Q: Which surface does this 85-residue minibinder cover on its target, a DNA-binding MarR family transcriptional regulator from Microbacterium?

Target: MPSADAQRSAFASLLQELHDATMQAGFVTARRMNLSTTDAAAIEHIALAADPIGPAELSVRLGVTRSSATEIIDRLVRSGHIQRRRDEADGRRFRLVPTDEARELVAVELAPLERRIDEIGTAFTAQQQRVITEFLEAVATAHREFAIDGKPER

Starting binder: GKISEEELEILVKIFDSIELFLFEEAKRRKKEGKITKEDFRKILSLLQQLAILVSEFQSSGDKKKQEILVKIVQVIDQIISILSQ

In silico complex, binder last:
Amino acid sequence: MPSADAQRSAFASLLQELHDATMQAGFVTARRMNLSTTDAAAIEHIALAADPIGPAELSVRLGVTRSSATEIIDRLVRSGHIQRRRDEADGRRFRLVPTDEARELVAVELAPLERRIDEIGTAFTAQQQRVITEFLEAVATAHREFAIDGKPER
Amino acid sequence: GKISEEELEILVKIFDSIELFLFEEAKRRKKEGKITKEDFRKILSLLQQLAILVSEFQSSGDKKKQEILVKIVQVIDQIISILSQ
Repeated sequence: MPSADAQRSAFASLLQELHDATMQAGFVTARRMNLSTTDAAAIEHIALAADPIGPAELSVRLGVTRSSATEIIDRLVRSGHIQRRRDEADGRRFRLVPTDEARELVAVELAPLERRIDEIGTAFTAQQQRVITEFLEAVATAHREFAIDGKPER
Repeated sequence: GKISEEELEILVKIFDSIELFLFEEAKRRKKEGKITKEDFRKILSLLQQLAILVSEFQSSGDKKKQEILVKIVQVIDQIISILSQ
């Protein structure tokens, strides 16, 4: 059996390589979209979000200031990639939704990768897919909690 | 020091072009074995920083733009330094 250090290194190394590959894919898709890396990342976050996100969450996901997120949003609205929609639950907030142009752009540039990932998943049984899903969700949760716990409470 | 809207747009396009060139060069050198995986990872992180700085450059006032420009140049220099080792 590998030592505890070897096993820990293997998981960390794989997650680092996945992160690097994901970043590389992002630069490639931005180039193919003919957009800046930040604008392309914004469209991807908005188009692929399970629930519509607002400007505050977008700024956090992009790692930019609130004023920078506002400028990105304004630019993407002007270019016809996103729209503001009033939040039905709270009319003082708005959510960001992709336009048909942005949906098509994301579908064309990201769909081959998504199809490949789906294809990879079909090599696993339903039980195996559940285990993989649980692991990935647990790792994602650990990262979010680390980011919260690593900052002063005040 | 004031930058017109037209000059700003040109500068941002130049920075975006530099970003793309450095990314493609880093990919090429990694494929050719001239830089390590670790160096390539450092370059990807720096390119992400560059993209954020360029976005903030566009959105900030004139005084802040000068500070951000210095940081942009420093990040580009760091990438070139890794590529040139």

A: A mostly helical one. The binder's first two helices cover the target's Met23 and Phe27, flanked by Asp20 and Arg31, and extend past Thr37 to Val64 and Ser68. All structures and binding outcomes here are computed from models, not measured. Each trial mutates the best design so far and is compared with it.

Q: The first trial is E56Q/Q58M. In binder helix 2, Glu56 grazes the target's Val64, Thr65 and Ser68, and Gln58 its Arg75. Gain or loss for binding?

A: A predicted loss. No reliable pose emerges, and such faint contacts don't explain why.

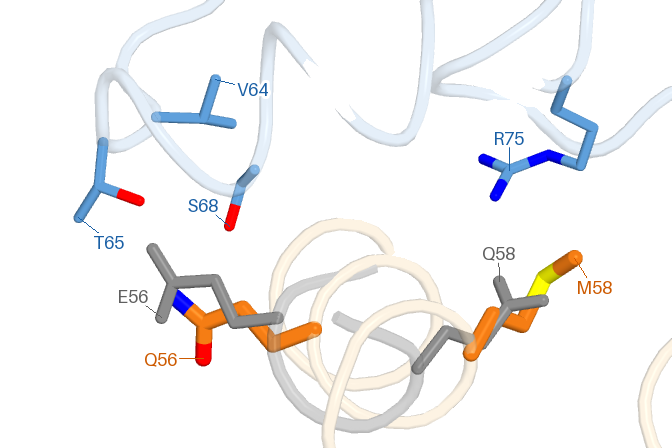
E56Q/Q58M near target Val64, Thr65, Ser68 and Arg75, with old side chains gray, new ones orange and target residues blue. Each close-up shows one of several predicted models, with close polar atoms joined by dashes; the description keeps to bonds found in a majority of the models.

Q: L44I/E56F changes Glu56 again, along with helix 2's Leu44, which rests on the target's Asp20, Met23 and Phe27. Good idea or bad?

A: Bad: predicted binding drops sharply, with no dependable pose. Isoleucine branches nearer the backbone and may fit poorly, though either mutation could be responsible.

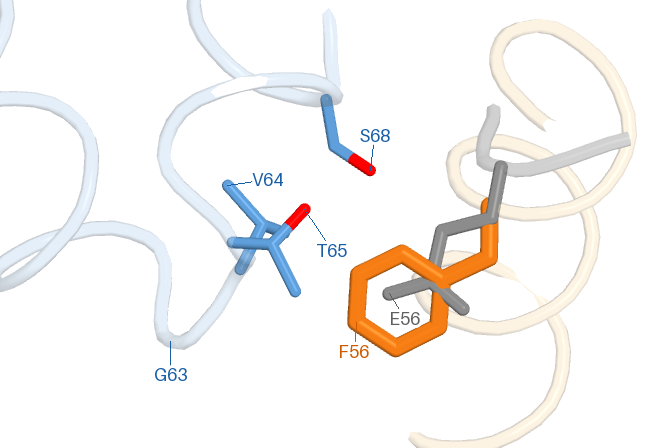
E56F near target Gly63, Val64, Thr65 and Ser68.

Q: In E24R/A51S, helix 1's Glu24 starts out salt-bridged to the target's Arg31. Helix 2's Ala51 meets target Thr37, with a backbone hydrogen bond to Thr38. Your verdict?

A: Unfavourable; predicted binding falls and the pose is uncertain. Putting arginine opposite arginine plausibly turns attraction into repulsion.

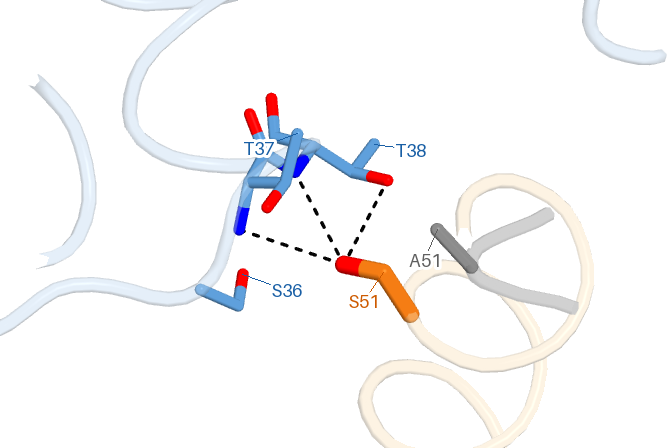
A51S near target Ser36, Thr37 and Thr38.

Q: Take L20E/R41Q. Helix 1's Leu20 leans on the target's Arg31, while helix 2's Arg41 touches its Gln16 and salt-bridges its Asp20. Does binding drop?

A: Yes, steeply in the prediction, without a trustworthy pose. Giving up both greasy packing and a charge pair may be the cost.

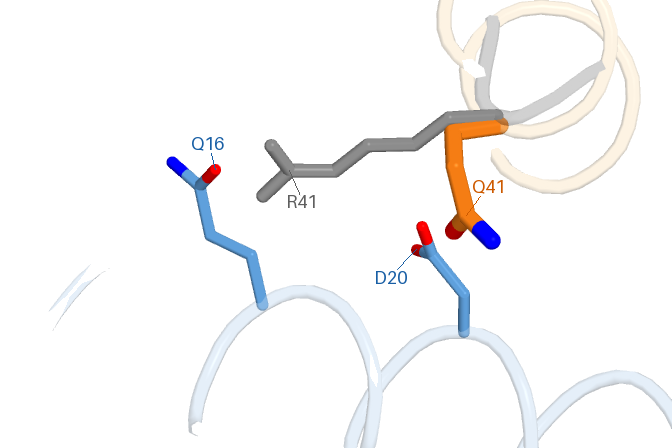
R41Q laid onto the earlier pose, near target Gln16 and Asp20.

Q: Leu44 and its helix 2 neighbour Leu47 both touch the target's Phe27. Could L44I/L47R give a tighter hold?

A: No, a much looser one is predicted, with no clear pose. A charge may suit this hydrophobic patch badly, but L44I is also a suspect.

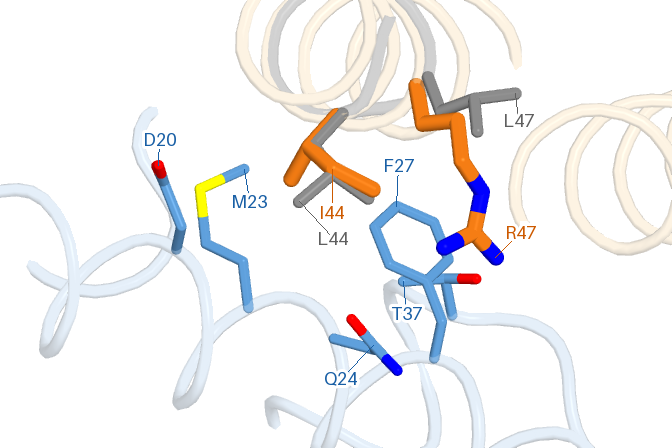
L44I/L47R laid onto the earlier pose, near target Asp20, Met23, Gln24, Phe27 and Thr37.

Q: Would A51K/Q58D destabilise the complex? The binder's Ala51 sits by target Thr37 and Thr38, and its Gln58 skims target Arg75.

A: Yes, severely, the prediction says, and the pose is unresolved. Aspartate could in principle pair with arginine, but lysine may not fit alanine's space.

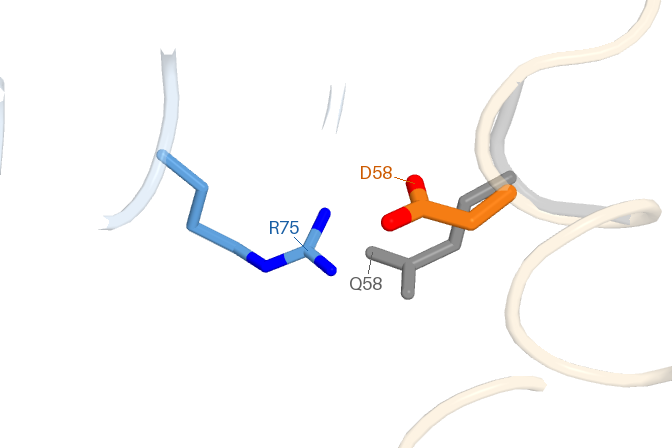
Q58D laid onto the earlier pose, near target Arg75.

Q: L20V/A51M revisits the binder residues facing the target's Arg31 and its two threonines. Gain or loss?

A: A modelled loss, with no convincing pose. Valine may reach too little, or methionine may crowd the threonines.

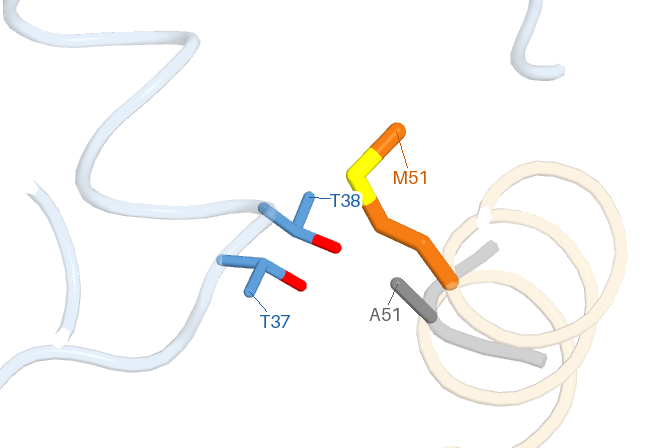
A51M near target Thr37 and Thr38.

Q: L20F/S59A changes Leu20, against target Arg31, and helix 2's Ser59, which hydrogen-bonds to target Ser68 and touches Glu71. Good idea or bad?

A: Good: predicted affinity rises greatly, and both mutations carry forward. Phe20 contacts the target's Phe27, Ala30, Arg31 and Thr37, while Ala59 settles on its Ser67 and Ser68. Binder Glu56 gains a hydrogen bond to target Thr65, and binder Leu44 trades target Phe27 for Gln24. The ring probably fills space that leucine left empty, though Ala59 may contribute too.

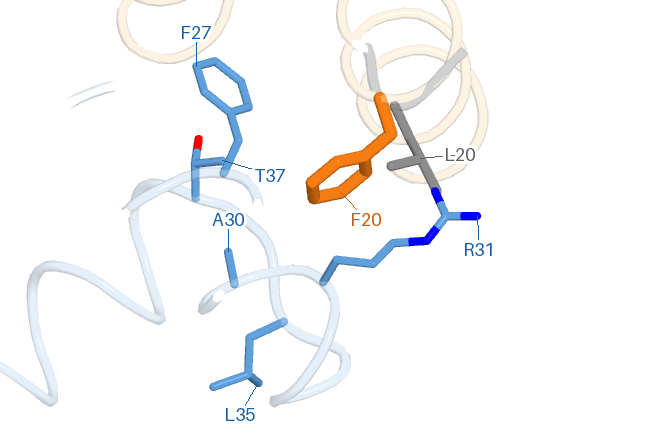
L20F among target Phe27, Ala30, Arg31, Leu35 and Thr37.

Q: In F23Q/L44K, helix 1's Phe23 initially covers the target's Gln24 and Phe27, and Leu44 its Asp20, Met23 and Gln24. Your verdict?

A: Strongly unfavourable in the prediction, with no credible pose. Two polar replacements probably undo the hydrophobic centre of the interface.

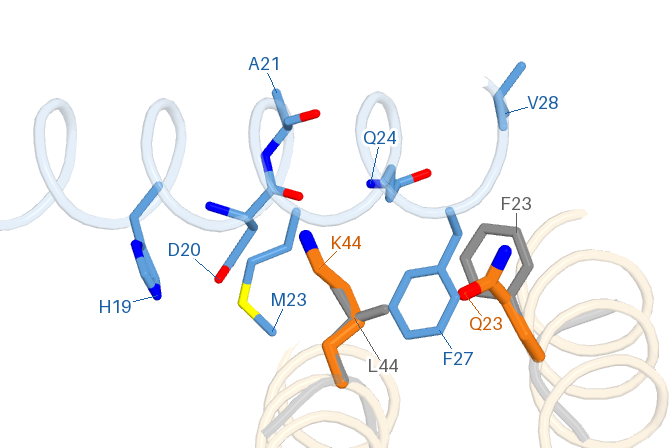
F23Q/L44K laid onto the earlier pose, near target Asp20, Met23, Gln24 and Phe27.

Q: Binder Leu47 touches target Phe27, and binder Ala59 lies on target Ser67 and Ser68. Does binding drop with L47V/A59H?

A: Yes, a large drop is predicted, and the pose is unsettled. Histidine may be too bulky against the serines; valine's share is unknown.

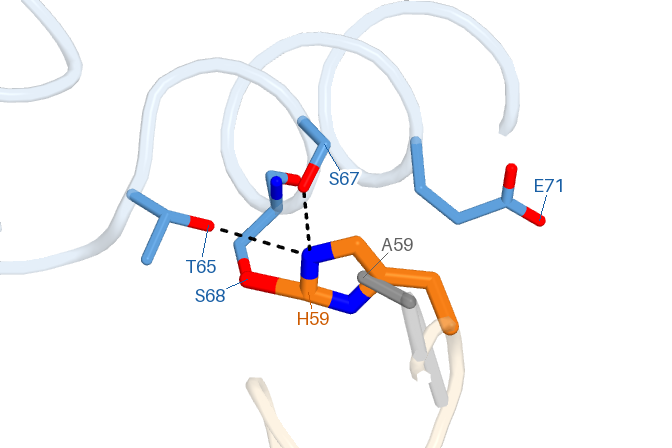
A59H near target Thr65, Ser67, Ser68 and Glu71.

Q: I52A/A59P alters the same alanine and helix 2's Ile52, which rests on the target's Val64. A tighter hold?

A: No, a far looser one in the model. Ala52 only brushes target Thr38, and Pro59 target Glu71. Binder Phe20 also loses target Phe27 and Thr37. Alanine seems too short to reach Val64, and proline may distort the helix.

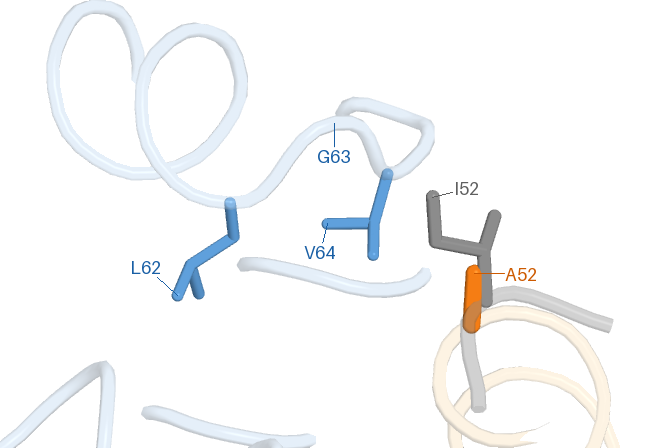
I52A near target Leu62, Gly63 and Val64.

Q: L47A/S55D changes Leu47, on target Phe27, and helix 2's Ser55, which shares a backbone hydrogen bond with target Ser68. Is the complex destabilised?

A: Yes, heavily, by prediction, with no reliable pose. Burying aspartate's charge in a tight space could explain it.

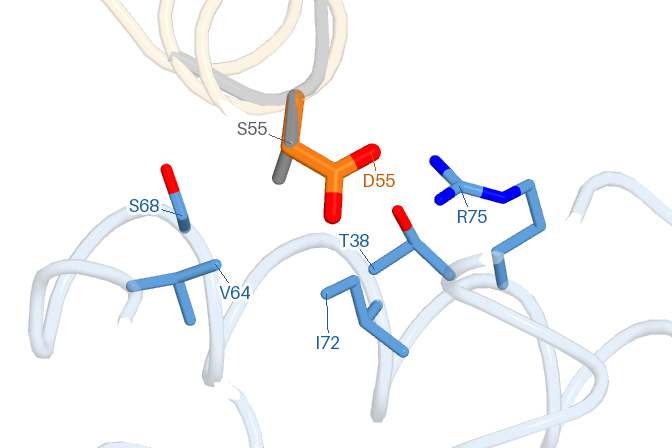
S55D laid onto the earlier pose, near target Thr38, Val64, Ser68, Ile72 and Arg75.

Q: E19Q/K27L lies in helix 1. Glu19 touches the target's Phe27 and hydrogen-bonds to its Thr37; Lys27 grazes its Gln24. Gain or loss?

A: A predicted gain, so both are kept. Gln19 retains Phe27 but not the hydrogen bond, and Leu27 still only grazes Gln24. Binder Phe23 adds target Val28, and binder Leu44 returns from target Gln24 to Phe27. Removing charges beside a hydrophobic patch may help it pack.

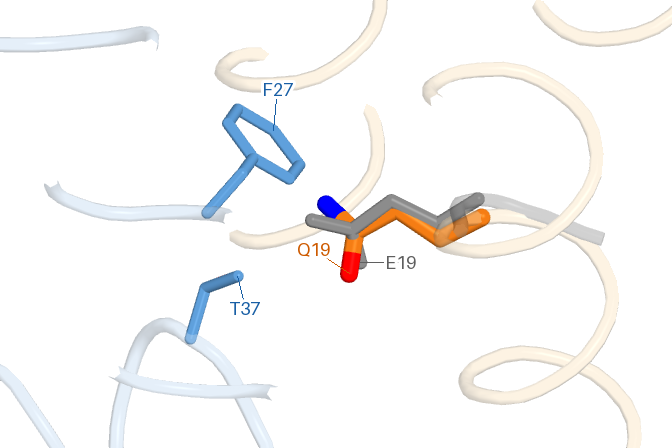
E19Q near target Phe27 and Thr37.

Q: Now F20Y/E56R. Binder Phe20 nestles among target Phe27, Ala30, Arg31 and Thr37; binder Glu56 skims target Thr65 and Ser68. Good idea or bad?

A: Bad: modelled binding falls a long way. Tyr20 hydrogen-bonds to the backbone of target Leu35 but loses Ala30, and Arg56 just brushes target Ser68. Binder Gln19 and Leu44 lose target Phe27, and binder Phe23 loses target Val28. The hydroxyl may displace the surrounding packing, though the arginine could matter too.

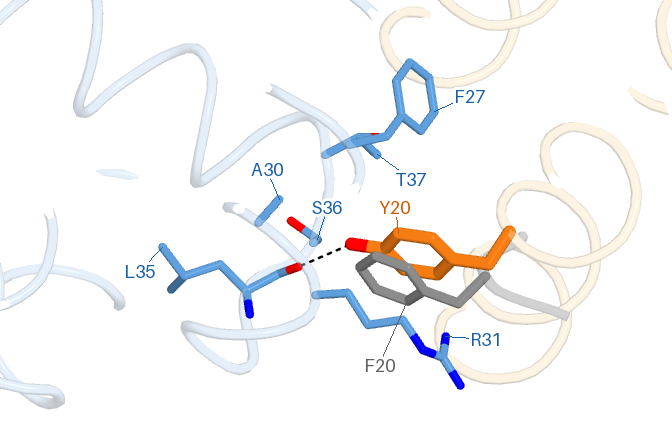
F20Y among target Phe27, Ala30, Arg31, Leu35, Ser36 and Thr37.

Q: Helix 1's Asp16 hardly reaches the target's Ser36, and binder Ile52 sits on its Val64. Your verdict on D16H/I52V?

A: Neutral; predicted binding is about flat, so neither is kept. His16 meets Ser36 more fully, and Val52 is apparently long enough to retain Val64.

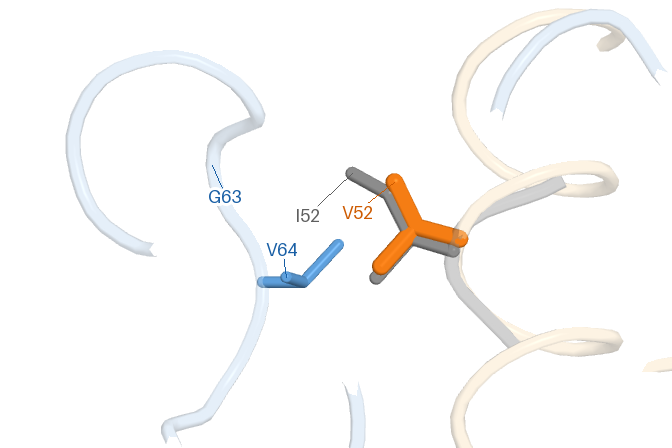
I52V near target Gly63 and Val64.

Q: D16E/L47A changes that aspartate again, plus the binder leucine on target Phe27. Does binding drop?

A: No, it holds roughly steady in the prediction, and neither carries forward. Glu16 rests on target Ser36, and Ala47 still reaches Phe27. That points to S55D in the earlier L47A/S55D loss, although the parent designs differ.

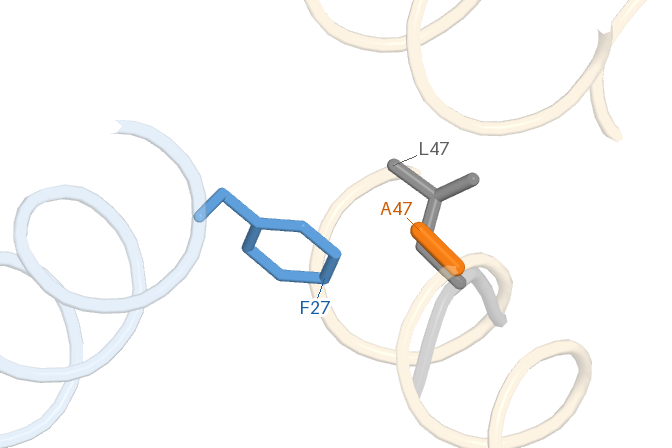
L47A beside target Phe27.

Q: Binder Phe23 covers target Gln24, Phe27 and Val28, and helix 2's Phe40 also touches Gln24. Could F23D/F40D tighten the hold?

A: No, the predicted hold is far looser, with no dependable pose. Short, charged aspartates probably cannot replace the rings' packing.

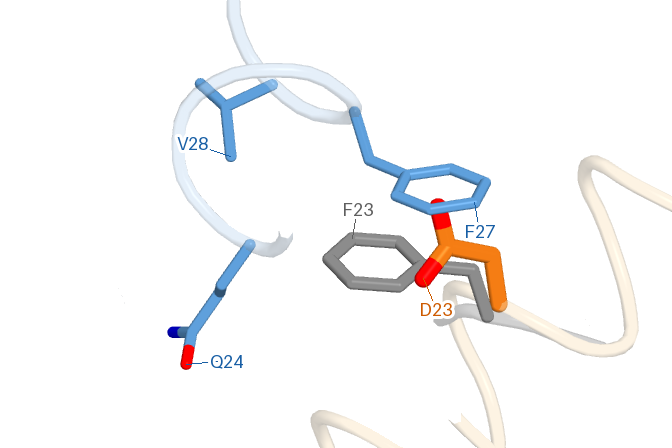
F23D laid onto the earlier pose, near target Gln24, Phe27 and Val28.

Q: F40Y/A51G changes Phe40, on target Gln24, and Ala51, now only brushing target Thr37 and Thr38. Would it destabilise the complex?

A: No, it is predicted to stabilise it, and both are kept. Tyr40 hydrogen-bonds to Gln24, while Gly51 still only brushes the threonines. The new bond is a plausible reason, but glycine may also ease a close fit.

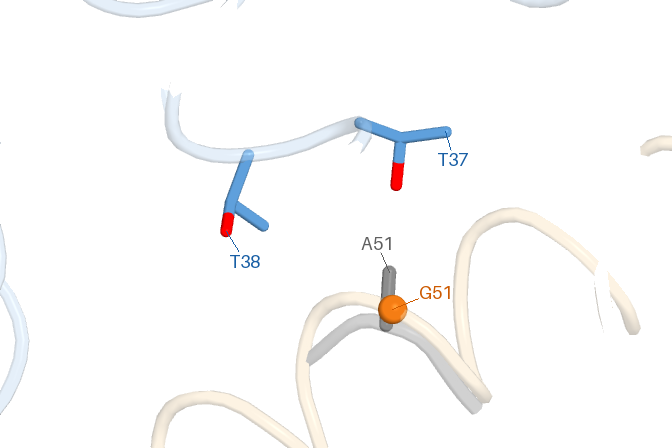
A51G near target Thr37 and Thr38.

Q: Which design comes out best overall?

A: That last one, carrying E19Q/L20F/K27L/F40Y/S59A/A51G. It is predicted to bind far better than the start, with a confident interface in which binder Gln19 hydrogen-bonds to target Thr37 after all.

Final binder: GKISEEELEILVKIFDSIQFFLFEEALRRKKEGKITKEDYRKILSLLQQLGILVSEFQASGDKKKQEILVKIVQVIDQIISILSQ

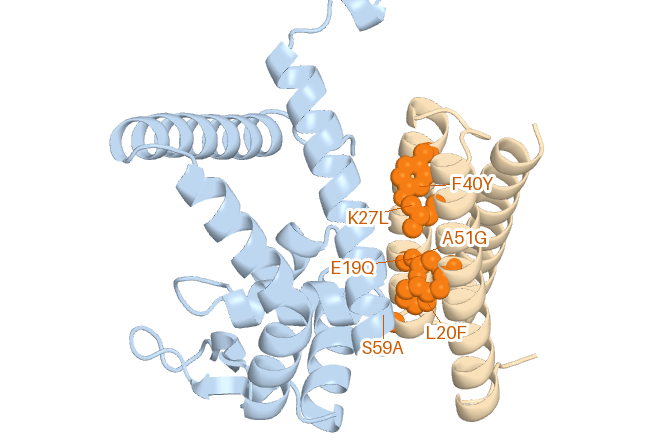
The final complex, with the target pale blue, the binder pale orange and changed side chains as orange spheres.

Q: What does this target want from a binder?

A: The predictions favour hydrophobic cover from the target's Met23 to Ala30, supplied by binder Phe20, Phe23 and Leu44, with leucine or alanine at 47. Around that centre they favour neutral residues at binder positions 19 and 27, and tyrosine at 40 facing target Gln24. The best design also keeps its salt bridges: binder Glu24 to target Arg31, binder Lys37 to target Glu17, and binder Arg41 to target Glu17 and Asp20. Further along helix 2, the models prefer small residues at 51, 55 and 59, and isoleucine or valine at 52 for target Val64.

Since mutations came in pairs, individual blame is uncertain. Still, the predictions argue against charges in the hydrophobic centre, broken salt bridges, bulk at 51 or 59, aspartate at 55, and a tyrosine at 20 that gains a hydrogen bond while packing is lost.